Biochemist: The target is an ANTAR domain-containing protein from Streptomyces: MSSPPTSPLDERDEMEALRRECEHLRAAVGAHEAVDQAIGVIVAVGRVEPAVAWDVLREVSMNRNRKLRLVADTLVAWASGRGELPDDVRRELRVRLASALRPT

The starting binder is a nanobody, numbered sequentially rather than by an antibody scheme: QVQLVESGGGLVQPGGSLRLSCAASGSISRITPMGWYRQAPGKQRELVAHIVAFDATNYADSVKGRFTISRDNAKNTVYLQMNSLKPEDTAVYYCNEVPSPSERRLRGGGGGSGSWGQGTQVTVSS

The two are predicted to dock like this:
């Protein structure tokens, strides 16, 4: 059995790969946190179940061609009193939420 | 707690119209889910219509297409426009905050989350 290579170049490449993965994981956590917060907002203001709120949020993102995280951030900011929703997002939220309120 | 006062009821012929108002004594958030309920003699209170954030609305099947809920946040007031009224619409009408879906399942469709007002009588006589 030969020993594994331990050159300085191999270690630097491995550290760069790990750092990049950490950056990707941090970004993913941040996006997930914003989406979860926005789901909670929709649950509270719409009186719907979390799964329904997720569907509403996803549909707004798709139908307005806006990144999911950006819609979520905008909704959380609005709920926190930090600005108004863009008119197209607000109208789409109304349509999607009205459809979701129908009893099943 | 915010006090809610219903008004606009009355006696009306079948096919007639009425507009109910729900005025709050204090501020209510423009995003607070609000509902109109009704209770006929000997029956349980039922949710008739509700409005949530962004003015999304829903209606009981018995009134869909005839009733319209709306609100004016500047006036701190929620409305129920009732058209094509029928004798079975006769009831005392109330407004209240709408509870979560799980609370509604627990308490039935007639439960509100706030205090109930005196209501306003709607009578549709043939």
């Amino acid at each position: 059995m030969s020993s594994p290579p331990t050159s300085p170049l191999d270690e630097r490449d491995e550290m760069e790969a790990l750092r990049r993965e950490c950056e990707h994981l941090r970004a993913a956590v941040g996006a997930h946190e914003a989406v979860d917060q926005a789901i909670g907002v929709i649950v509270a203001v719409g009186r719907v179940e979390p799964a329904v709120a997720w569907d509403v949020l996803r549909e707004v993102s798709m139908n307005r061609n806006r990144k999911l995280r950006l819609v979520a951030d905008t909704l959380v900011a609005w709920a926190s009193g930090r600005g108004e929703l863009p008119d197209d997002v607000r109208r789409e939220l109304r349509v999607r939420l009205a459809s979701a309120l129908r009893p099943t | 707690q915010v006090q809610l006062v219903e008004s606009g009821g009355g006696l009306v012929q079948p096919g007639g119209s009425l507009r109910l108002s729900c005025a709050a004594s204090g501020s209510i958030s423009r995003i607070t889910p609000m509902g109109w309920y009704r209770q006929a003699p000997g029956k349980q209170r039922e949710l008739v219509a509700h409005i949530v954030a962004f003015d999304a609305t829903n209606y009981a099947d018995s009134v869909k297409g005839r009733f319209t809920i709306s609100r004016d946040n500047a006036k701190n007031t929620v409305y129920l426009q009732m058209n094509s009224l029928k004798p079975e619409d006769t009831a005392v009408y109330y407004c209240n905050e709408v509870p979560s879906p799980s609370e509604r399942r627990l308490r039935g469709g007639g439960g509100g989350s706030g205090s109930w007002g005196q209501g306003t009588q709607v009578t549709v006589s043939s």

Structural biologist: All the structures and binding changes here are predicted, not measured.

Biochemist: Is A53K likely to make the binder stickier toward the target?

Structural biologist: No, likely far less sticky. Ala53 in CDR2 rests against target Val45, and their backbones share a hydrogen bond. With lysine, no reliable complex emerges. So close an approach probably leaves little room for a long, charged side chain.

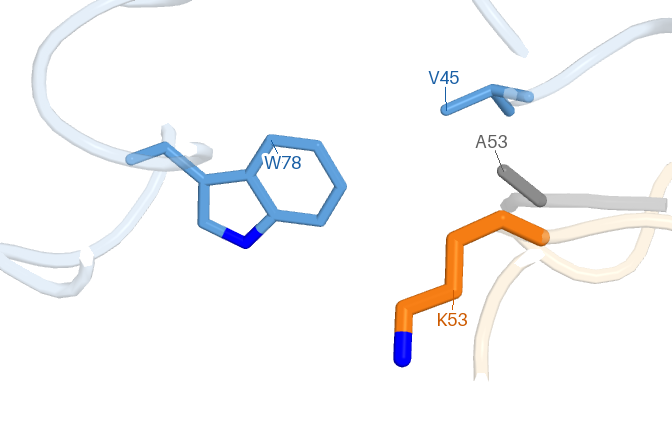
A53K near target Val45 and Trp78, with the old side chain gray, the new one orange and target residues blue. These views use one predicted model apiece and draw its polar contacts as dashes; only those that persist from model to model count as bonds in the text.

Biochemist: I'm thinking about F54L. Worth it?

Structural biologist: Probably not; binding is predicted to fall. Phe54 in CDR2 lies against target Trp78, Leu85, Leu93 and Arg94. Leucine keeps those partners and adds target Arg90, while binder Leu47 and His50 gain contacts too. The contacts don't explain the drop, though an aromatic ring may fill this largely hydrophobic patch better.

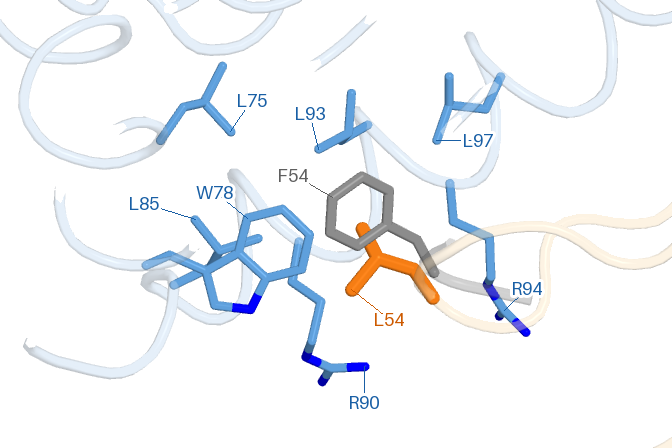
F54L among target Trp78, Leu85, Arg90, Leu93 and Arg94.

Biochemist: Does H50M leave binding intact?

Structural biologist: Yes, and it is predicted to improve it. His50 in CDR2 only grazes target Leu101, whereas methionine packs against it. A flexible, nonpolar side chain plausibly suits that leucine better than a polar ring. This mutant becomes the parent, the design that further mutations build on and are compared with.

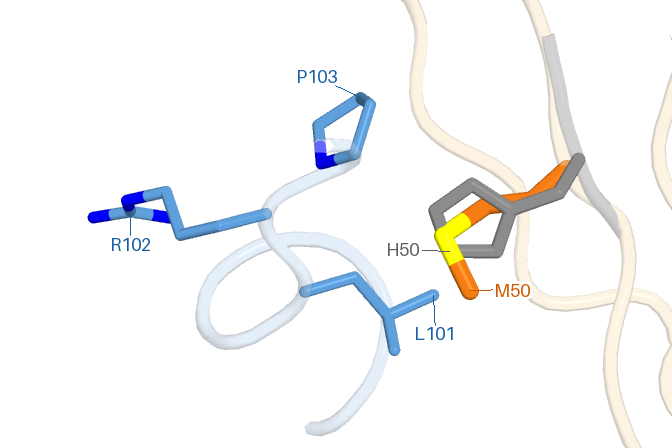
H50M near target Leu101, Arg102 and Pro103.

Biochemist: Is binding preserved in the R30F/P33E/V98W mutant?

Structural biologist: No, it's predicted to be greatly reduced. In the parent's CDR1, Arg30 forms a salt bridge with target Glu84 and Pro33 leans on target Arg47, which also hydrogen-bonds to the backbone of Val98 in CDR3. The mutant cannot be placed with confidence. Phenylalanine can't form that salt bridge, but any of the three mutations could be responsible.

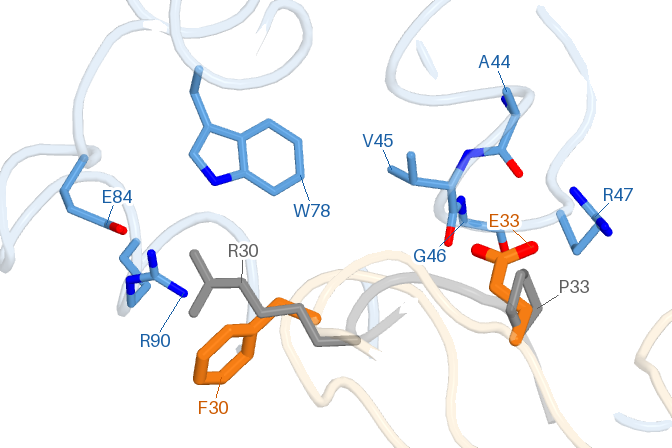
P33E and R30F overlaid on the parent's pose, near target Arg47, Glu84 and Arg90.

Biochemist: Is V52I/T57K/P101L likely to make the binder stickier?

Structural biologist: No, likely much less sticky. In CDR2, Val52 sits against target Gly46 and Leu101, while Thr57 hardly reaches the target. Pro101 in CDR3 covers target Arg47, Val48 and Glu49. The mutant has no dependable binding mode. Each replacement is larger, so crowding is possible, but I can't say where.

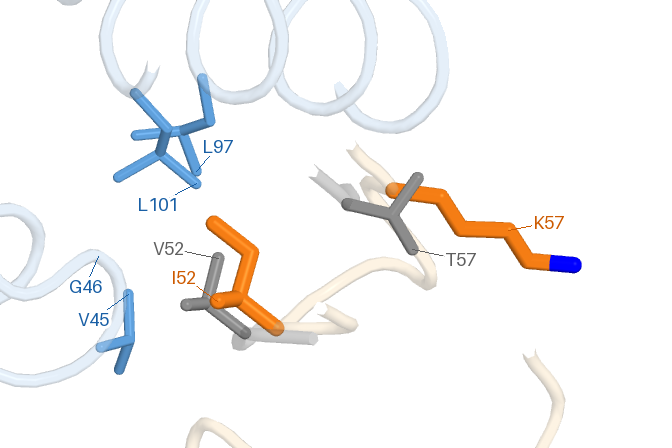
V52I and T57K near target Val45, Gly46, Leu97 and Leu101.

Biochemist: Would P101A be worth making?

Structural biologist: Probably, yes. A gain in binding is predicted. Alanine keeps contact with target Val48 and Glu49 but gives up Arg47, and binder Arg104 gains a hydrogen bond to the backbone of target Arg102. Removing proline's constraint may let CDR3 settle more favorably. P101A joins the parent.

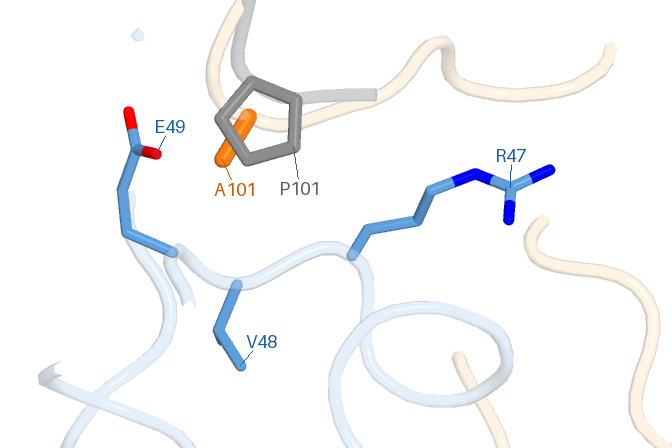
P101A beside target Arg47, Val48 and Glu49.

Biochemist: Does P33W leave binding intact?

Structural biologist: No, it's expected to impair binding severely. The binder's compact Pro33 rests on target Arg47, and with tryptophan there is no convincing docked arrangement. The large ring is probably too much for that space.

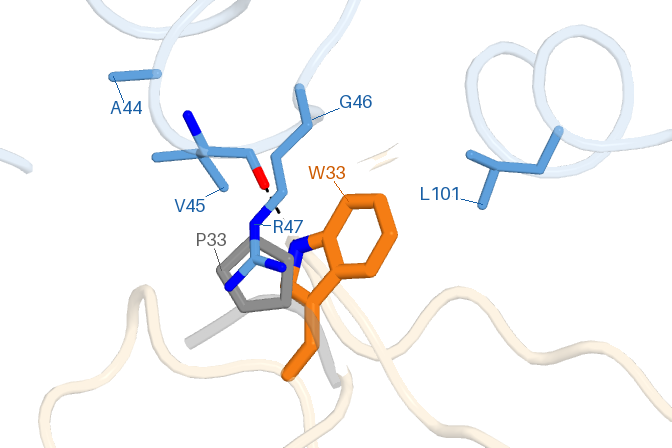
P33W near target Val45, Gly46 and Arg47.

Biochemist: Is binding preserved with R104F?

Structural biologist: No, predicted binding is reduced. Arg104 in CDR3 hydrogen-bonds to the target backbone at Arg47 and Arg102. Phenylalanine instead lies against target Pro103 and Thr104, and binder Ile31 picks up target Val45. The added packing apparently doesn't repay the lost hydrogen bonds.

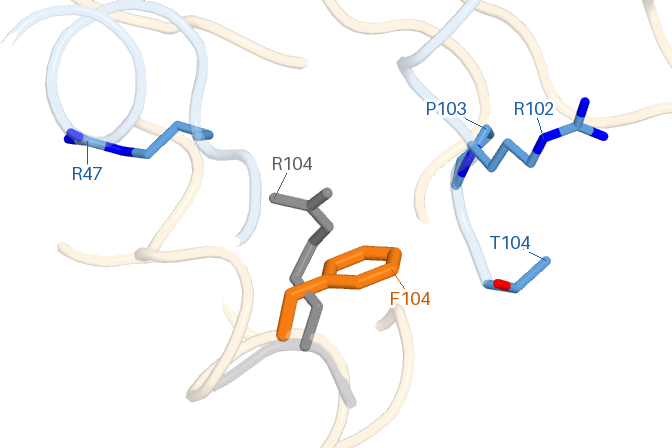
R104F near target Arg47, Arg102, Pro103 and Thr104.

Biochemist: Is R105K likely to make it stickier?

Structural biologist: No, likely about unchanged. Arg105 in CDR3 forms a salt bridge with target Glu49, which lysine only brushes. Binder Arg104 gains a hydrogen bond to the backbone of target Pro103, which may compensate. The parent keeps Arg105.

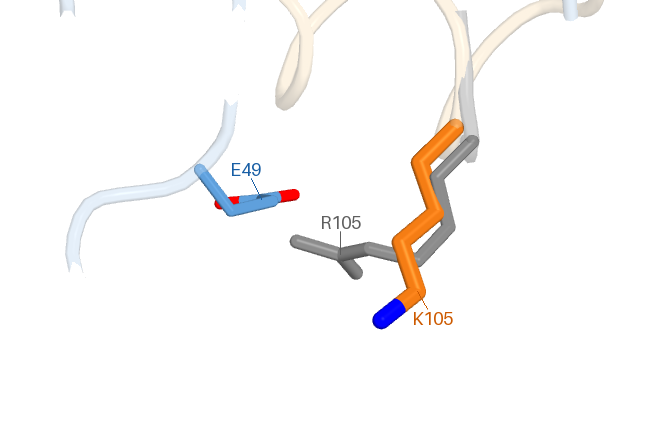
R105K beside target Glu49.

Biochemist: What about P99Y? Worth it?

Structural biologist: Probably not; binding is predicted to fall sharply. Pro99 in CDR3 only skims target Arg47, and tyrosine finds no lasting partner. Elsewhere, binder Met50 loses target Leu101, binder Ala101 loses target Glu49, and binder Arg104 loses its bond to target Arg102. This proline may hold the loop in a shape that supports other contacts.

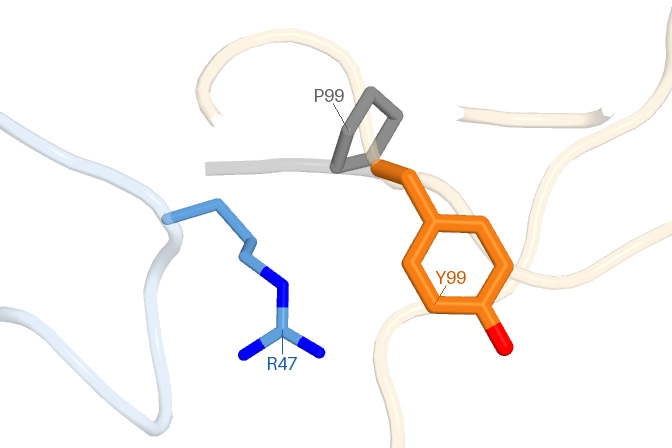
P99Y beside target Arg47.

Biochemist: Does I31R/P33A/S102R leave binding intact?

Structural biologist: Yes, and computed binding improves. Ile31 in CDR1 contacts target Trp78; arginine there reaches target Val45, Trp78 and Ala79, hydrogen-bonding to the backbones of the last two. Carbonyls near a helix end can be good partners for arginine. Binder Ala33 keeps proline's contact with target Arg47, which binder Val52 now meets too. In CDR3, Ser102 hydrogen-bonds to target Glu49, but its replacement scarcely touches it. Binder Arg31 is a tempting explanation, yet no mutant isolates it. All three mutations pass into the parent.

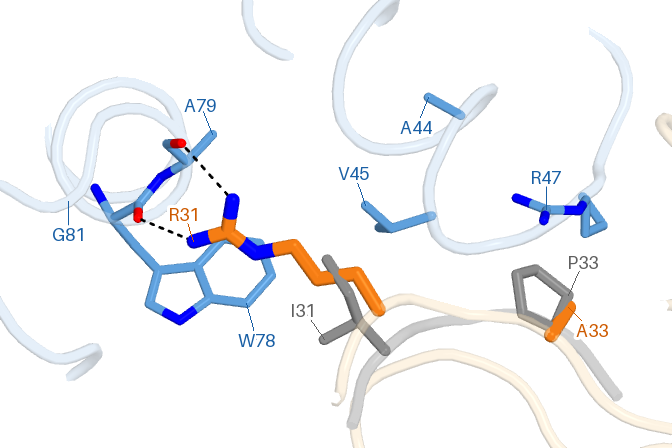
I31R and P33A near target Val45, Arg47, Trp78 and Ala79.

Biochemist: Is binding preserved in the S100Q mutant?

Structural biologist: Yes, essentially preserved in the prediction. Ser100 in CDR3 just grazes target Arg47. Glutamine packs against target Ala44 and Arg47 and hydrogen-bonds to the Ala44 backbone, but binder Arg31 loses target Val45. These changes may cancel, and the parent keeps serine.

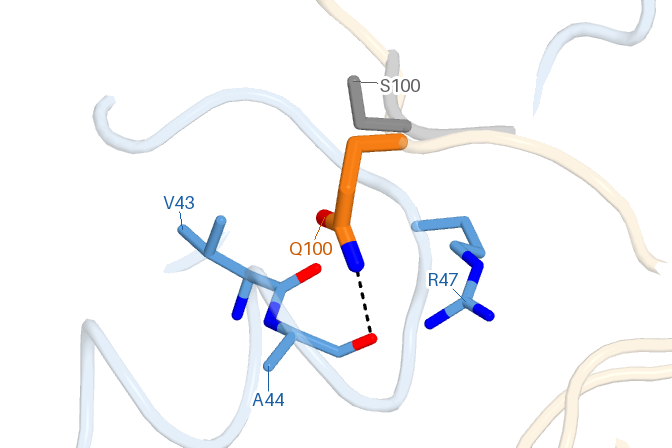
S100Q near target Val43, Ala44 and Arg47.

Biochemist: Is D55S/A101G/G109F likely to make the binder stickier?

Structural biologist: No, likely far less sticky. Position 55 in CDR2 makes only glancing contact with target Arg94 either way. In CDR3, Phe109 adds packing against target Arg102 and Pro103, but Gly101 gives up alanine's packing against target Val48 and Glu49. Binder Val52 also loses target Arg47, and binder Arg104 its bond to target Arg102. Glycine may loosen the loop too much, though the three effects can't be separated.

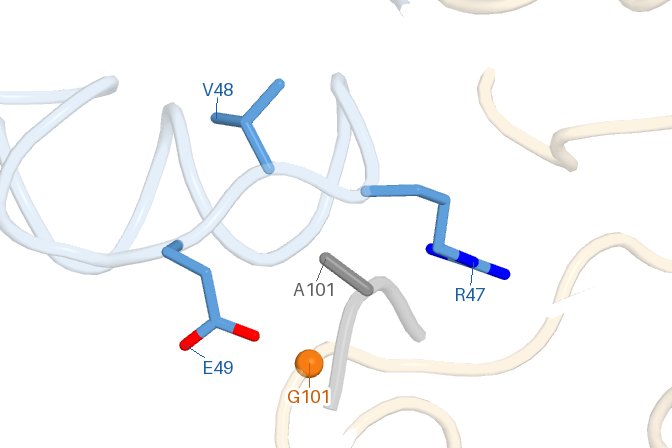
A101G beside target Arg47, Val48 and Glu49.

Biochemist: Is V52W worth a try?

Structural biologist: Probably not; a large loss of binding is predicted. Binder Val52 nestles among target Gly46, Arg47 and Leu101, and tryptophan yields no trustworthy complex. The site is probably too tight for it.

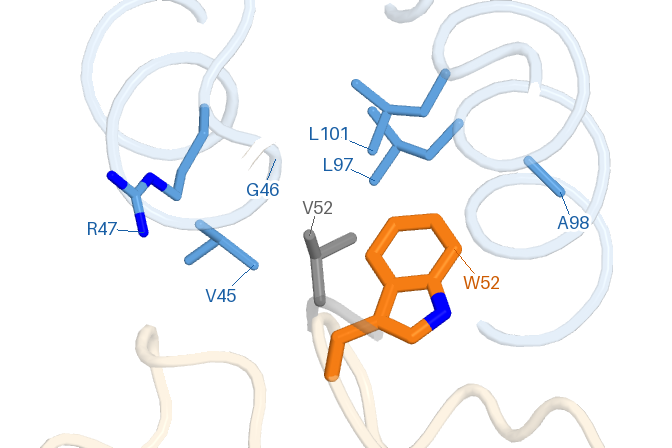
V52W near target Gly46, Arg47, Leu97 and Leu101.

Biochemist: Does V52T leave binding intact?

Structural biologist: No, it badly impairs modelled binding. Threonine still meets target Gly46 and Leu101 but loses Arg47, and binder Met50 no longer packs against target Leu101. Threonine is about valine's size, so the likely cost is a hydroxyl in a spot that prefers a methyl group.

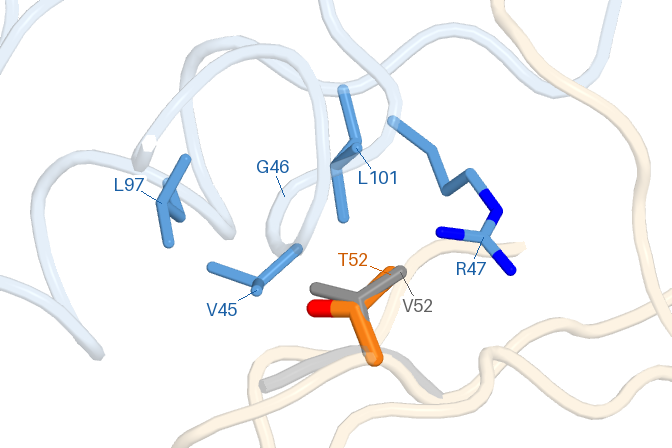
V52T near target Gly46, Arg47 and Leu101.

Biochemist: Is binding preserved with F54K?

Structural biologist: No, it's expected to be much weaker. In this parent, Phe54 touches target Val45, Trp78, Leu85, Arg90, Leu93, Arg94 and Leu97. The lysine mutant has no credible pose. A positive charge presumably fares poorly in a hydrophobic pocket flanked by arginines.

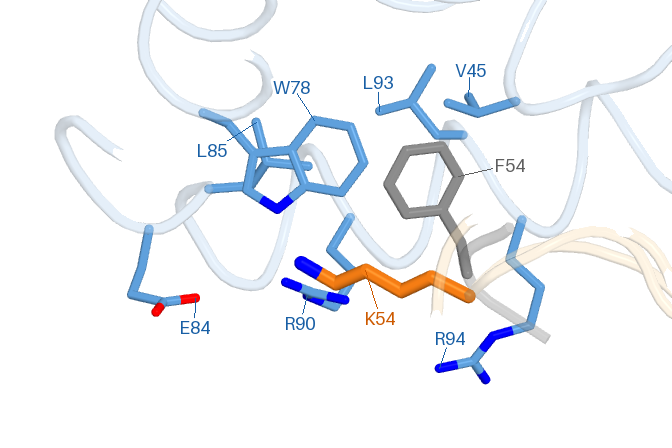
F54K overlaid on the parent's pose, among target Trp78, Leu85, Arg90, Leu93 and Arg94.

Biochemist: Is A56P/Y59N/S100P likely to make it stickier?

Structural biologist: No, likely much less sticky. Ala56 in CDR2 lies against the target helix at Arg94, Leu97 and Ala98, while binder Tyr59 and Ser100 only brush target Pro103 and Arg47, respectively. The mutant can't be positioned reliably. The new prolines may distort their loops, but no single mutation can be blamed.

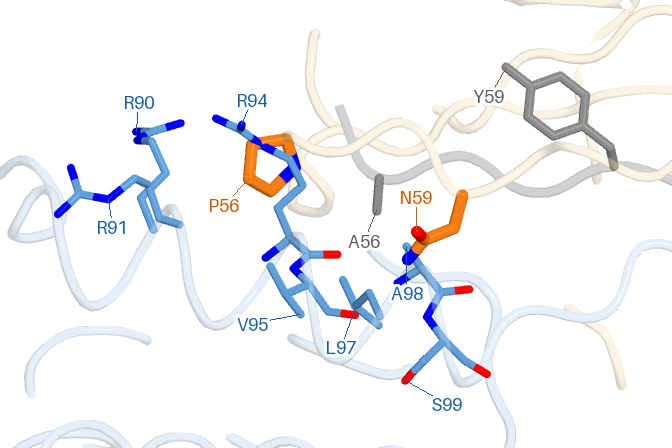
A56P and Y59N overlaid on the parent's pose, near target Arg94, Leu97 and Ala98.

Biochemist: Which design comes out best?

Structural biologist: The one carrying I31R/P33A/H50M/P101A/S102R. It is predicted to bind far better than the start, with a confidently modelled interface. Its sequence is: QVQLVESGGGLVQPGGSLRLSCAASGSISRRTAMGWYRQAPGKQRELVAMIVAFDATNYADSVKGRFTISRDNAKNTVYLQMNSLKPEDTAVYYCNEVPSARERRLRGGGGGSGSWGQGTQVTVSS

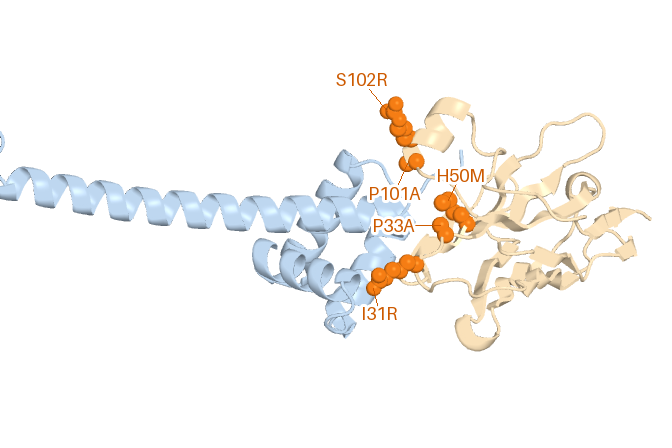
The final complex, with the target pale blue, the binder pale orange and side chains that differ from the start as orange spheres.

Biochemist: So what does this target want from a binder?

Structural biologist: The predictions favor a closely fitted, nonpolar CDR2. That means aromatic Phe54 in the pocket around target Trp78 and Leu93, Met50 and compact Val52 against target Leu101, and small Ala53 against target Val45. Binder Ala56 and Asn58 add packing and hydrogen bonds around target Ala98.

Around that core, they favor arginines that reach the target backbone: Arg104 in CDR3 and, less certainly, Arg31 in CDR1. Along target Arg47 to Glu49, they prefer a small residue at binder position 33 and alanine at 101, with Pro99 retained. Binder positions 100 and 105 tolerate glutamine and lysine, respectively.

They argue against bulky rings at binder positions 33, 52 and 99, a hydroxyl at 52, lysine at 53 or 54, and trading Arg104's hydrogen bonds for aromatic packing.